The target was a bacterial DUF523 domain-containing protein, possibly represented here by just one domain, and the binder was a nanobody (VHH). All structures and binding effects described are computed estimates that only experiments could confirm.

Target sequence: MRILVSACLMGLCTRYDGGHCENEELISLGTRHTLIPVCPEQLGGLPTPRVPCERVGDAILSKDGTDHTAAFERGAAEAFKLYKISGCAAAVLKARSPSCGKGPIYDGSFTGKLTDRAGVFAQKLLDAGIQVYDEGEISQIKY

Starting nanobody: EVQLVESGGGVVQPGGSLRLSCVASRINFGSIDFAWYRQTPGNQRDWLATINKDGSTSYADSVKGRFTVSRDNAKNTVYLQMNSLRPEDTALYYCRDDKNDYWGQGTLVTVSS

Co-folded model of the target and the binder:
């Protein structure tokens, strides 16, 4: 089947800090399934590296209060389009991300505290009834 | 290899309390963030609480004020104190190493009269 995945989990340097979080278990799924990488924040026009953001109410803010909501929403819409066009059946998304986190995510205080919410893109998938996994839930994917 | 072993589950009446334990082995315990999750049949695992390596804690709204996560680095153990238990808290409870994505086998909590 086709699985949409956060690009940083495949080892692409798409994280806000310019790094990656390559996941060996996820890459091994690529021997039996088609993995479609995406970075919603880049699709929304944000650079790499970029300032870290957290979800604050209905907005996505950097620590200095700059509003990046429009970029996150554009990226989520484009990533959702990719999901549909590619015929994906599930998604594996980076935990805690303000775009990709299925929940929990950071609470907007920039202090490492978590809240029971989803990132902008992850929420679109969840609202559509799509199965979303984080990088620690790969063994739970049903084929 | 890392092992996480949960214990302390059981049957309790509504309004009761339980303390769950998660013993970790073969891990640099003091440098790891740990989380508690629970799962009901047919559903994905739900996040409940996290305790970071610096001792700071976060809770899901459904358990705030009722559940307390703590750690004892000398015993390589994470705890979940569950108070004011409700029938909807009935689930299989899992400990998770949030950094390395390891899970325990779970301990069953049943809240029923």

Residues are numbered sequentially along each chain, without an antibody numbering scheme. The site consisted mostly of target loops: Arg96, Pro104, the stretch from Gly112 to Asp116, and a largely acidic stretch from Val132 to Glu137, followed by the helical Gln140. In the starting model, the nanobody's CDR2 lay along target Lys113 and Leu114, CDR3 reached target Arg96, Asp134 and Gly136, and framework residues added contacts around them. Both chains had an arginine at position 96.

Each mutant was made from, and compared with, the best design so far, called the reference. All mutations were in the nanobody.

## Mutant 1: S58K + D101Q

S58K + D101Q was predicted to impair binding severely. In the starting design, Ser58 of CDR2 rested against target Leu114 and hydrogen-bonded to its backbone, while Asp101 of CDR3 lay against target Gly136. The mutant could not be placed reliably on the target. A long, charged lysine may have been a poor substitute for a small hydroxyl so close to the target backbone, but the two mutations could not be judged separately.

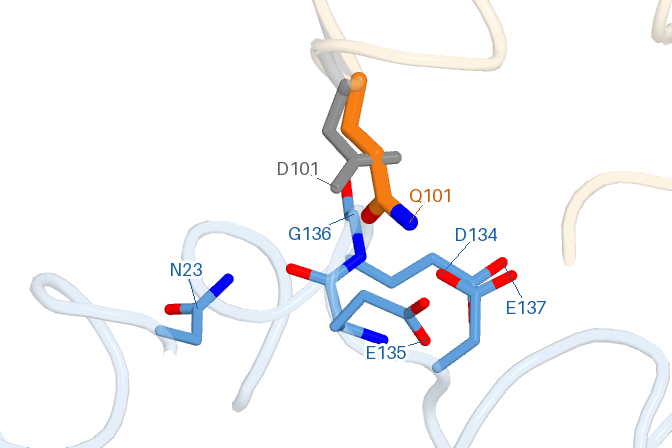
D101Q laid onto the earlier design's pose near target Asp134, Glu135, Gly136 and Glu137, with the old side chain gray, the new one orange and target residues blue. Here and below, any dashes link polar atoms that lie close in one sampled model; the text goes by what most predictions agree on, which may be fewer bonds.

## Mutant 2: D101G

D101G outperformed the starting design in silico by a wide margin. Where Asp101 had rested against target Gly136, the glycine only grazed it, so added contact at this position did not explain the gain. Target Gly136 sat among Asp134, Glu135 and Glu137, and removing a carboxylate from this acidic neighborhood plausibly relieved repulsion. Glycine may also have let CDR3 adjust its shape. This mutant became the reference.

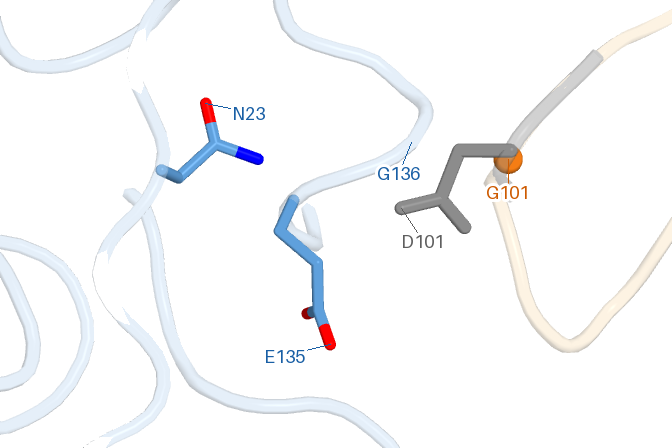
D101G beside target Asn23, Glu135 and Gly136.

## Mutant 3: D33S

With D33S, predicted binding fell sharply. Asp33 of CDR1 formed a salt bridge with target Arg96 in the reference, and the serine mutant had no dependable binding orientation. Serine can hydrogen-bond but is shorter and uncharged, which suggested that the carboxylate helped to position the nanobody at this arginine.

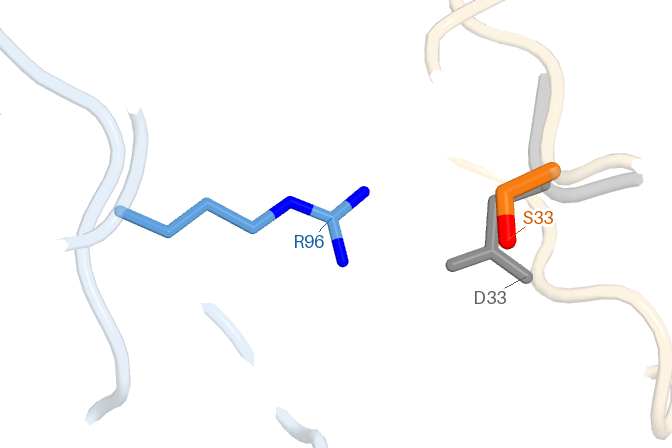
D33S with target Arg96.

## Mutant 4: D33G + D98Y

The pair D33G + D98Y greatly underperformed the reference in silico. Asp33 and the CDR3 residue Asp98 had both formed salt bridges with target Arg96. Without them the nanobody was modelled in a different pose, in which Gly33 made no consistent contact and Tyr98 lay against target Ile27, Ser28 and Thr31. The new aromatic contacts apparently did not make up for the lost arrangement.

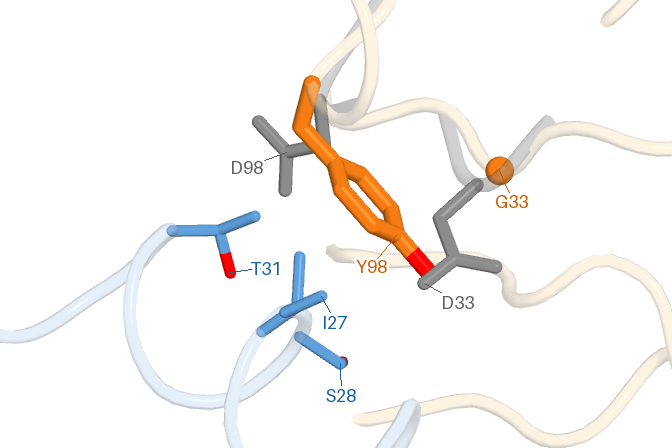
D98Y and D33G with target Ile27, Ser28 and Thr31, the old binder laid onto the new pose.

## Mutant 5: D33G + D98N

D33G + D98N was predicted to impair binding heavily. Both partners of target Arg96 were again removed, and the resulting pose was uncertain. Asparagine kept the size of Asp98 without its charge. The result fitted a need for acidic groups here, although the loss of Asp33 alone could have accounted for it.

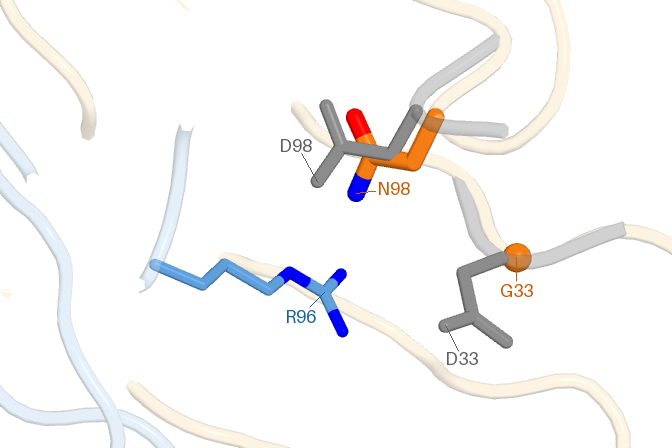
D98N and D33G laid onto the earlier design's pose, with target Arg96.

## Mutant 6: D33Y

On its own, D33Y caused a large drop in predicted binding. Tyr33 still reached target Arg96, but lay against it where the aspartate had formed a salt bridge. Aromatic rings often pair well with arginine, yet neither a large nor a small neutral residue had replaced Asp33 successfully, pointing to charge as the useful property.

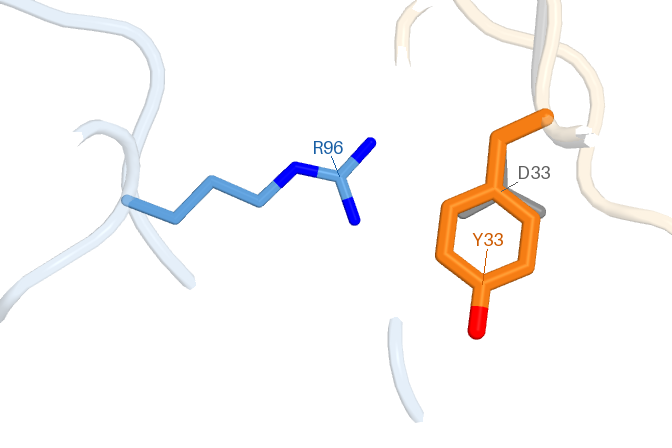
D33Y with target Arg96.

## Mutant 7: N28I + K53D

In silico, N28I + K53D fell far short of the reference. Neither Asn28 in CDR1 nor Lys53 in CDR2 had engaged the target consistently, yet the mutant lacked a trustworthy pose. The contacts did not explain this. Altered loop shape or the reversal of charge at position 53 might have contributed.

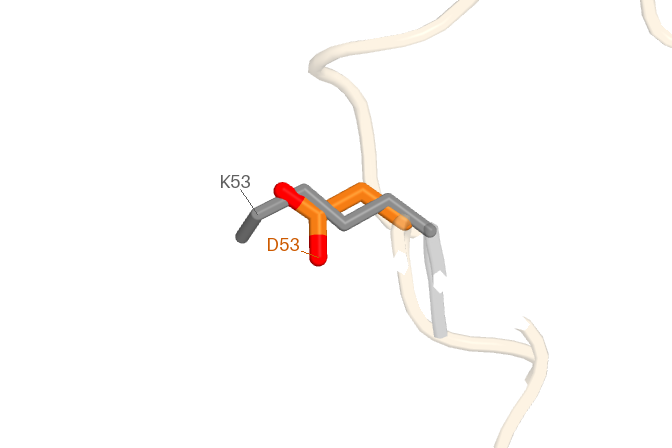
K53D, with no target residue close enough to be drawn.

## Mutant 8: D33Y + S58T

Combining D33Y + S58T was predicted to impair binding strongly. The reference had a salt bridge from Asp33 to target Arg96 and a hydrogen bond from Ser58 to the backbone of target Leu114, whereas the mutant settled into no clear position. Threonine retained the hydroxyl and added a methyl group, but since D33Y was damaging by itself, the effect of S58T remained unknown.

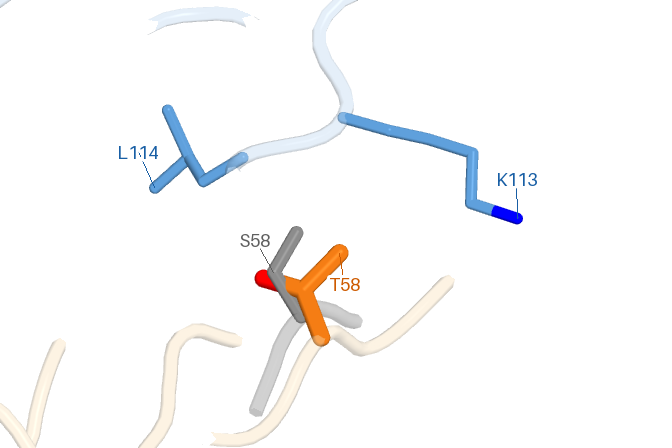
S58T with target Lys113 and Leu114.

## Mutant 9: D33N + N52Q

The D33N + N52Q mutant underperformed badly in silico. Its placement was too uncertain to assign contacts. D33N neutralized a partner of target Arg96, while N52Q lengthened a CDR2 side chain that had hydrogen-bonded to the backbone of target Gly112. Both changes were chemically modest, but lost charge, altered hydrogen-bond geometry or both could have been responsible.

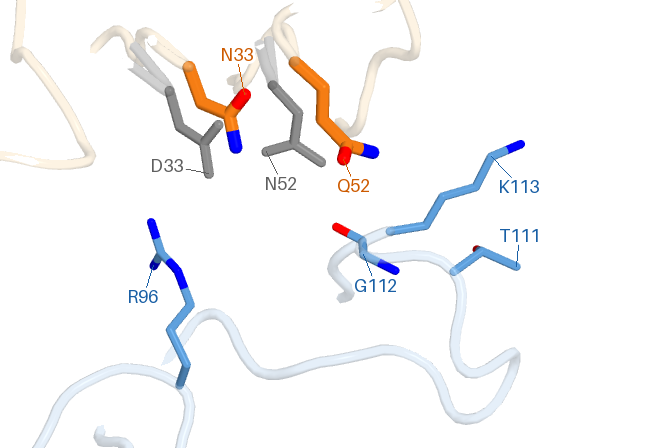
N52Q and D33N with target Arg96, Thr111, Gly112 and Lys113.

## Mutant 10: T57D + G101F

T57D + G101F was predicted to improve binding. In CDR2, Asp57 kept the hydrogen bond that Thr57 had made through its backbone to target Lys113. In CDR3, Phe101 lay against target Glu135 and Gly136, where glycine had scarcely made contact. Framework Asp61 also gained a backbone hydrogen bond to target Asp116, though this brought two negative charges close together.

The ring at position 101 plausibly covered more surface without restoring a negative charge beside the acidic loop, and Asp57 might have been attracted to the lysine. Neither mutation could be credited alone, and both were carried forward in the new reference.

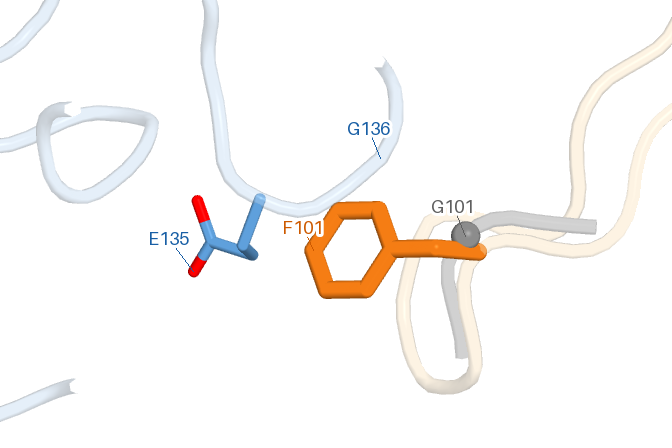
G101F with target Glu135 and Gly136.

## Mutant 11: D57L + D98S

Predicted binding was much poorer with D57L + D98S. Asp57 had hydrogen-bonded to target Lys113 and Asp98 had paired with target Arg96, but no convincing complex emerged for the mutant. Leucine could in principle keep a bond made through the backbone, whereas serine could not keep a salt bridge. That made D98S the likelier cause, without isolating it.

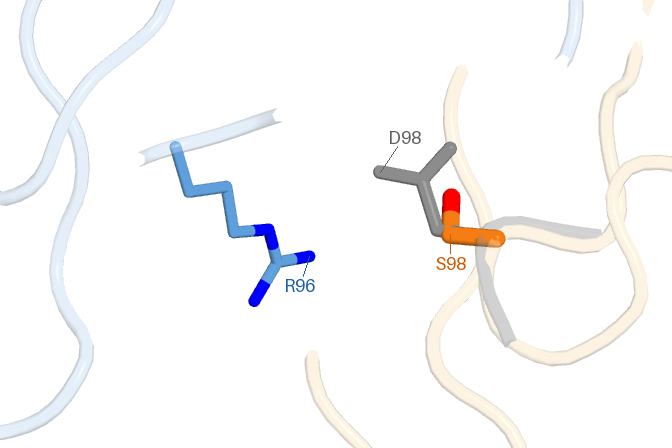
D98S laid onto the earlier design's pose, with target Arg96.

## Mutant 12: R96S + F101L

R96S + F101L substantially underperformed the reference in silico. The nanobody's Arg96, in CDR3, had formed a salt bridge with target Asp134, and Phe101 had covered the adjacent Glu135 and Gly136. The mutant's orientation was unresolved. Losing a positive charge facing this acidic loop was a plausible cause, and the smaller leucine could not be assessed independently.

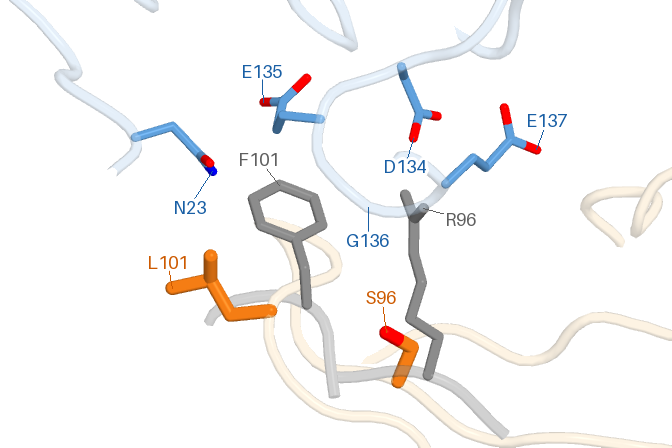
F101L and R96S with target Asn23, Asp134, Glu135, Gly136 and Glu137.

## Mutant 13: D57H

D57H left predicted binding essentially unchanged. The backbone hydrogen bond to target Lys113 gave way to a marginal contact from His57. Neither that bond nor a negative charge at this position therefore seemed essential. The reference retained Asp57.

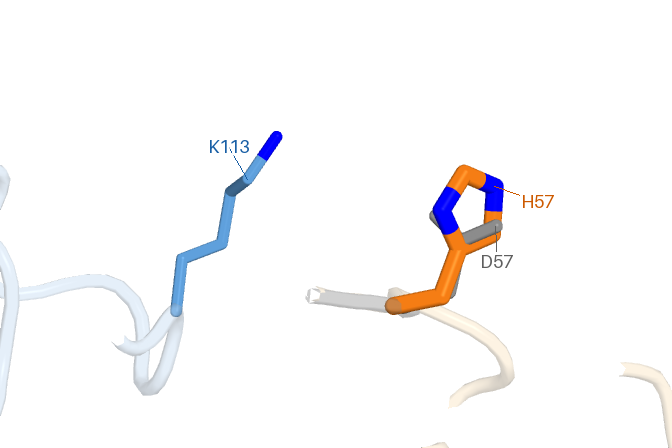
D57H with target Lys113.

## Mutant 14: S58F + F101P

For S58F + F101P, the prediction was a major impairment of binding. The contacts of Ser58 with target Leu114, and of Phe101 with target Glu135 and Gly136, gave way to an ill-defined complex. Phenylalanine at position 58 lacked the hydroxyl and might have crowded the target loop, while proline at 101 removed the aromatic surface and constrained the CDR3 backbone. Either could have been enough.

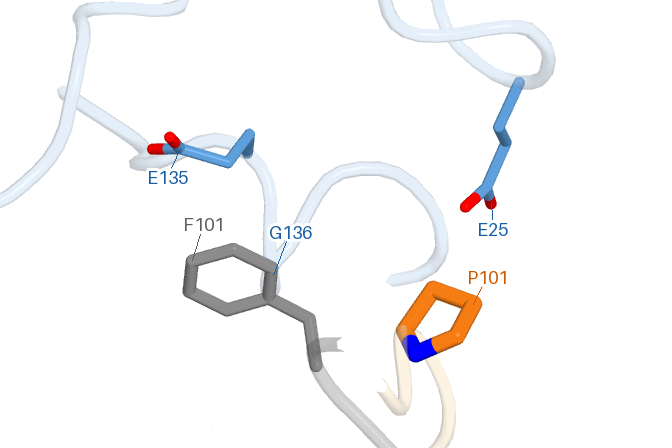
F101P laid onto the earlier design's pose, near target Glu25, Glu135 and Gly136.

## Mutant 15: D57S

The D57S mutant performed about as well as the reference in silico. Ser57 only brushed target Lys113 instead of hydrogen-bonding to it, and framework Trp47 lost its contact with target Leu114. With aspartate, histidine and serine all comparable, position 57 appeared permissive, which indirectly suggested that Phe101 had supplied the gain in mutant 10. The reference was kept.

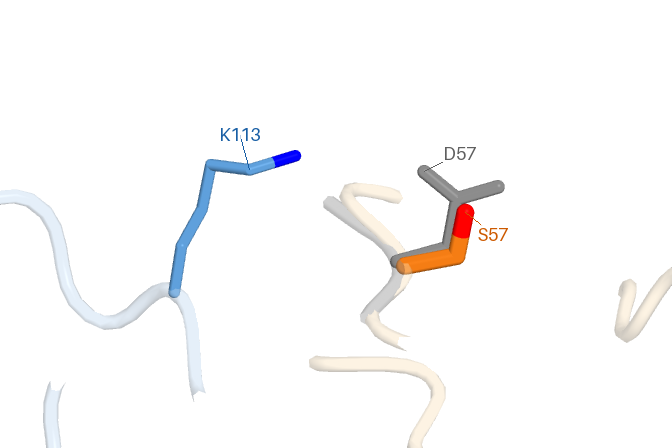
D57S with target Lys113.

## Mutant 16: S58V + R96K

S58V + R96K was predicted to impair binding markedly. No reliable pose was obtained. Valine could not reproduce the hydrogen bond from Ser58 to the backbone of target Leu114. Lysine kept the charge of nanobody Arg96, but lacked the flat guanidinium group that suits a carboxylate such as target Asp134. The pairing left open whether lysine alone would have been tolerated.

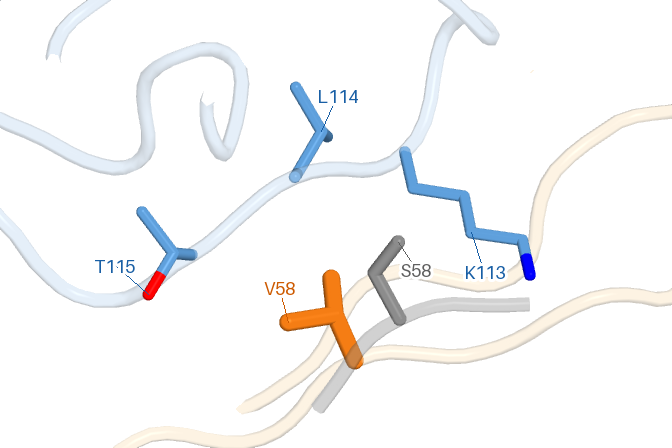
S58V with target Lys113, Leu114 and Thr115.

## Mutant 17: D98E

Introducing D98E made no appreciable difference to predicted binding. The longer Glu98 kept the salt bridge with target Arg96 and added a backbone hydrogen bond to it. However, nanobody Asp33 lost its own bridge to that residue, and the Arg96 side chains of the two proteins came close together. These gains and losses may have cancelled. Either acid thus served at position 98, and the Asp33 bridge was not indispensable in this arrangement, although the aspartate itself was still present. The mutation was not carried forward.

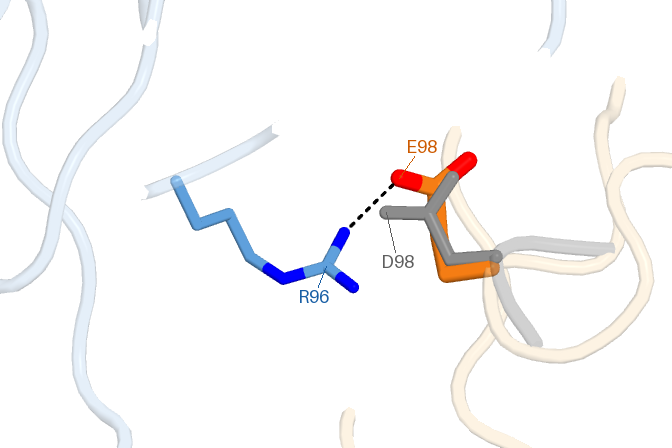
D98E with target Arg96.

## Mutant 18: R96N

Alone, R96N underperformed the reference by a large margin in silico. Nanobody Arg96 had formed a salt bridge with target Asp134, and with the shorter, neutral asparagine the complex could not be modelled with assurance. This single mutation isolated the arginine's importance, most likely as a positive partner for the acidic loop.

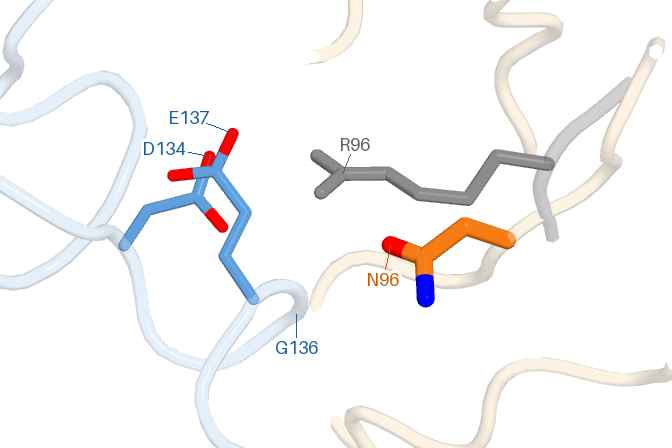
R96N with target Asp134, Gly136 and Glu137.

## Final design and target preferences

Mutant 10 was the best design overall. It differed from the start by T57D + D101F, the latter reached by way of glycine. It far outperformed the starting nanobody in silico, and its interface was modelled with confidence.

Final nanobody: EVQLVESGGGVVQPGGSLRLSCVASRINFGSIDFAWYRQTPGNQRDWLATINKDGSDSYADSVKGRFTVSRDNAKNTVYLQMNSLRPEDTALYYCRDDKNFYWGQGTLVTVSS

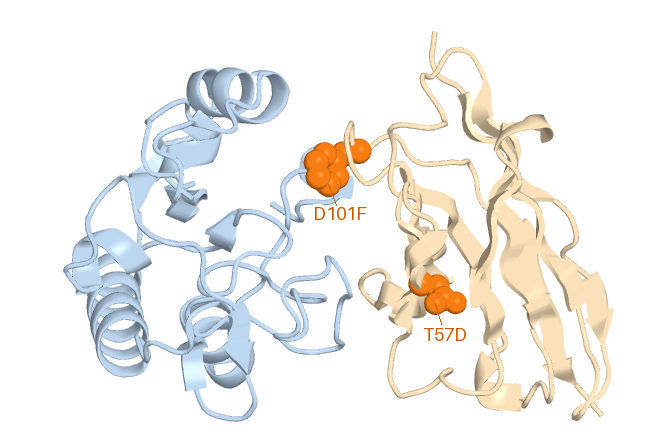
The whole final complex, with the target pale blue, the nanobody pale orange and the side chains that differ from the start as orange spheres.

The predictions favored a binder that matched two oppositely charged spots on this target. Target Arg96 was best met by aspartate at nanobody position 33 together with aspartate or glutamate at 98, and target Asp134 by arginine at nanobody position 96. Single mutations supported the roles of positions 33 and 96, whereas charge at 98 was removed only alongside other changes. At position 101, facing target Glu135 and Gly136, glycine was preferred to aspartate, and the best design carried phenylalanine.

Along target Gly112 to Leu114, the models favored keeping the short polar side chains of nanobody Asn52 and Ser58, which hydrogen-bonded to the target backbone, though neither was mutated alone. Position 57 accepted aspartate, histidine or serine. The rest of the interface was not varied: nanobody Trp47 lay against target Pro104, Leu114 and Asp116, Thr50 against Leu114 and Arg45 against Gln140, while Gln44 and Trp103 hydrogen-bonded to the backbone of target Val132 and Gly136, respectively.

The changes most clearly disfavored in the predictions were neutralizing nanobody Asp33 or Arg96 and placing aspartate at position 101, beside the target's acidic loop. Loop residues without visible contacts could not be assumed free to change either.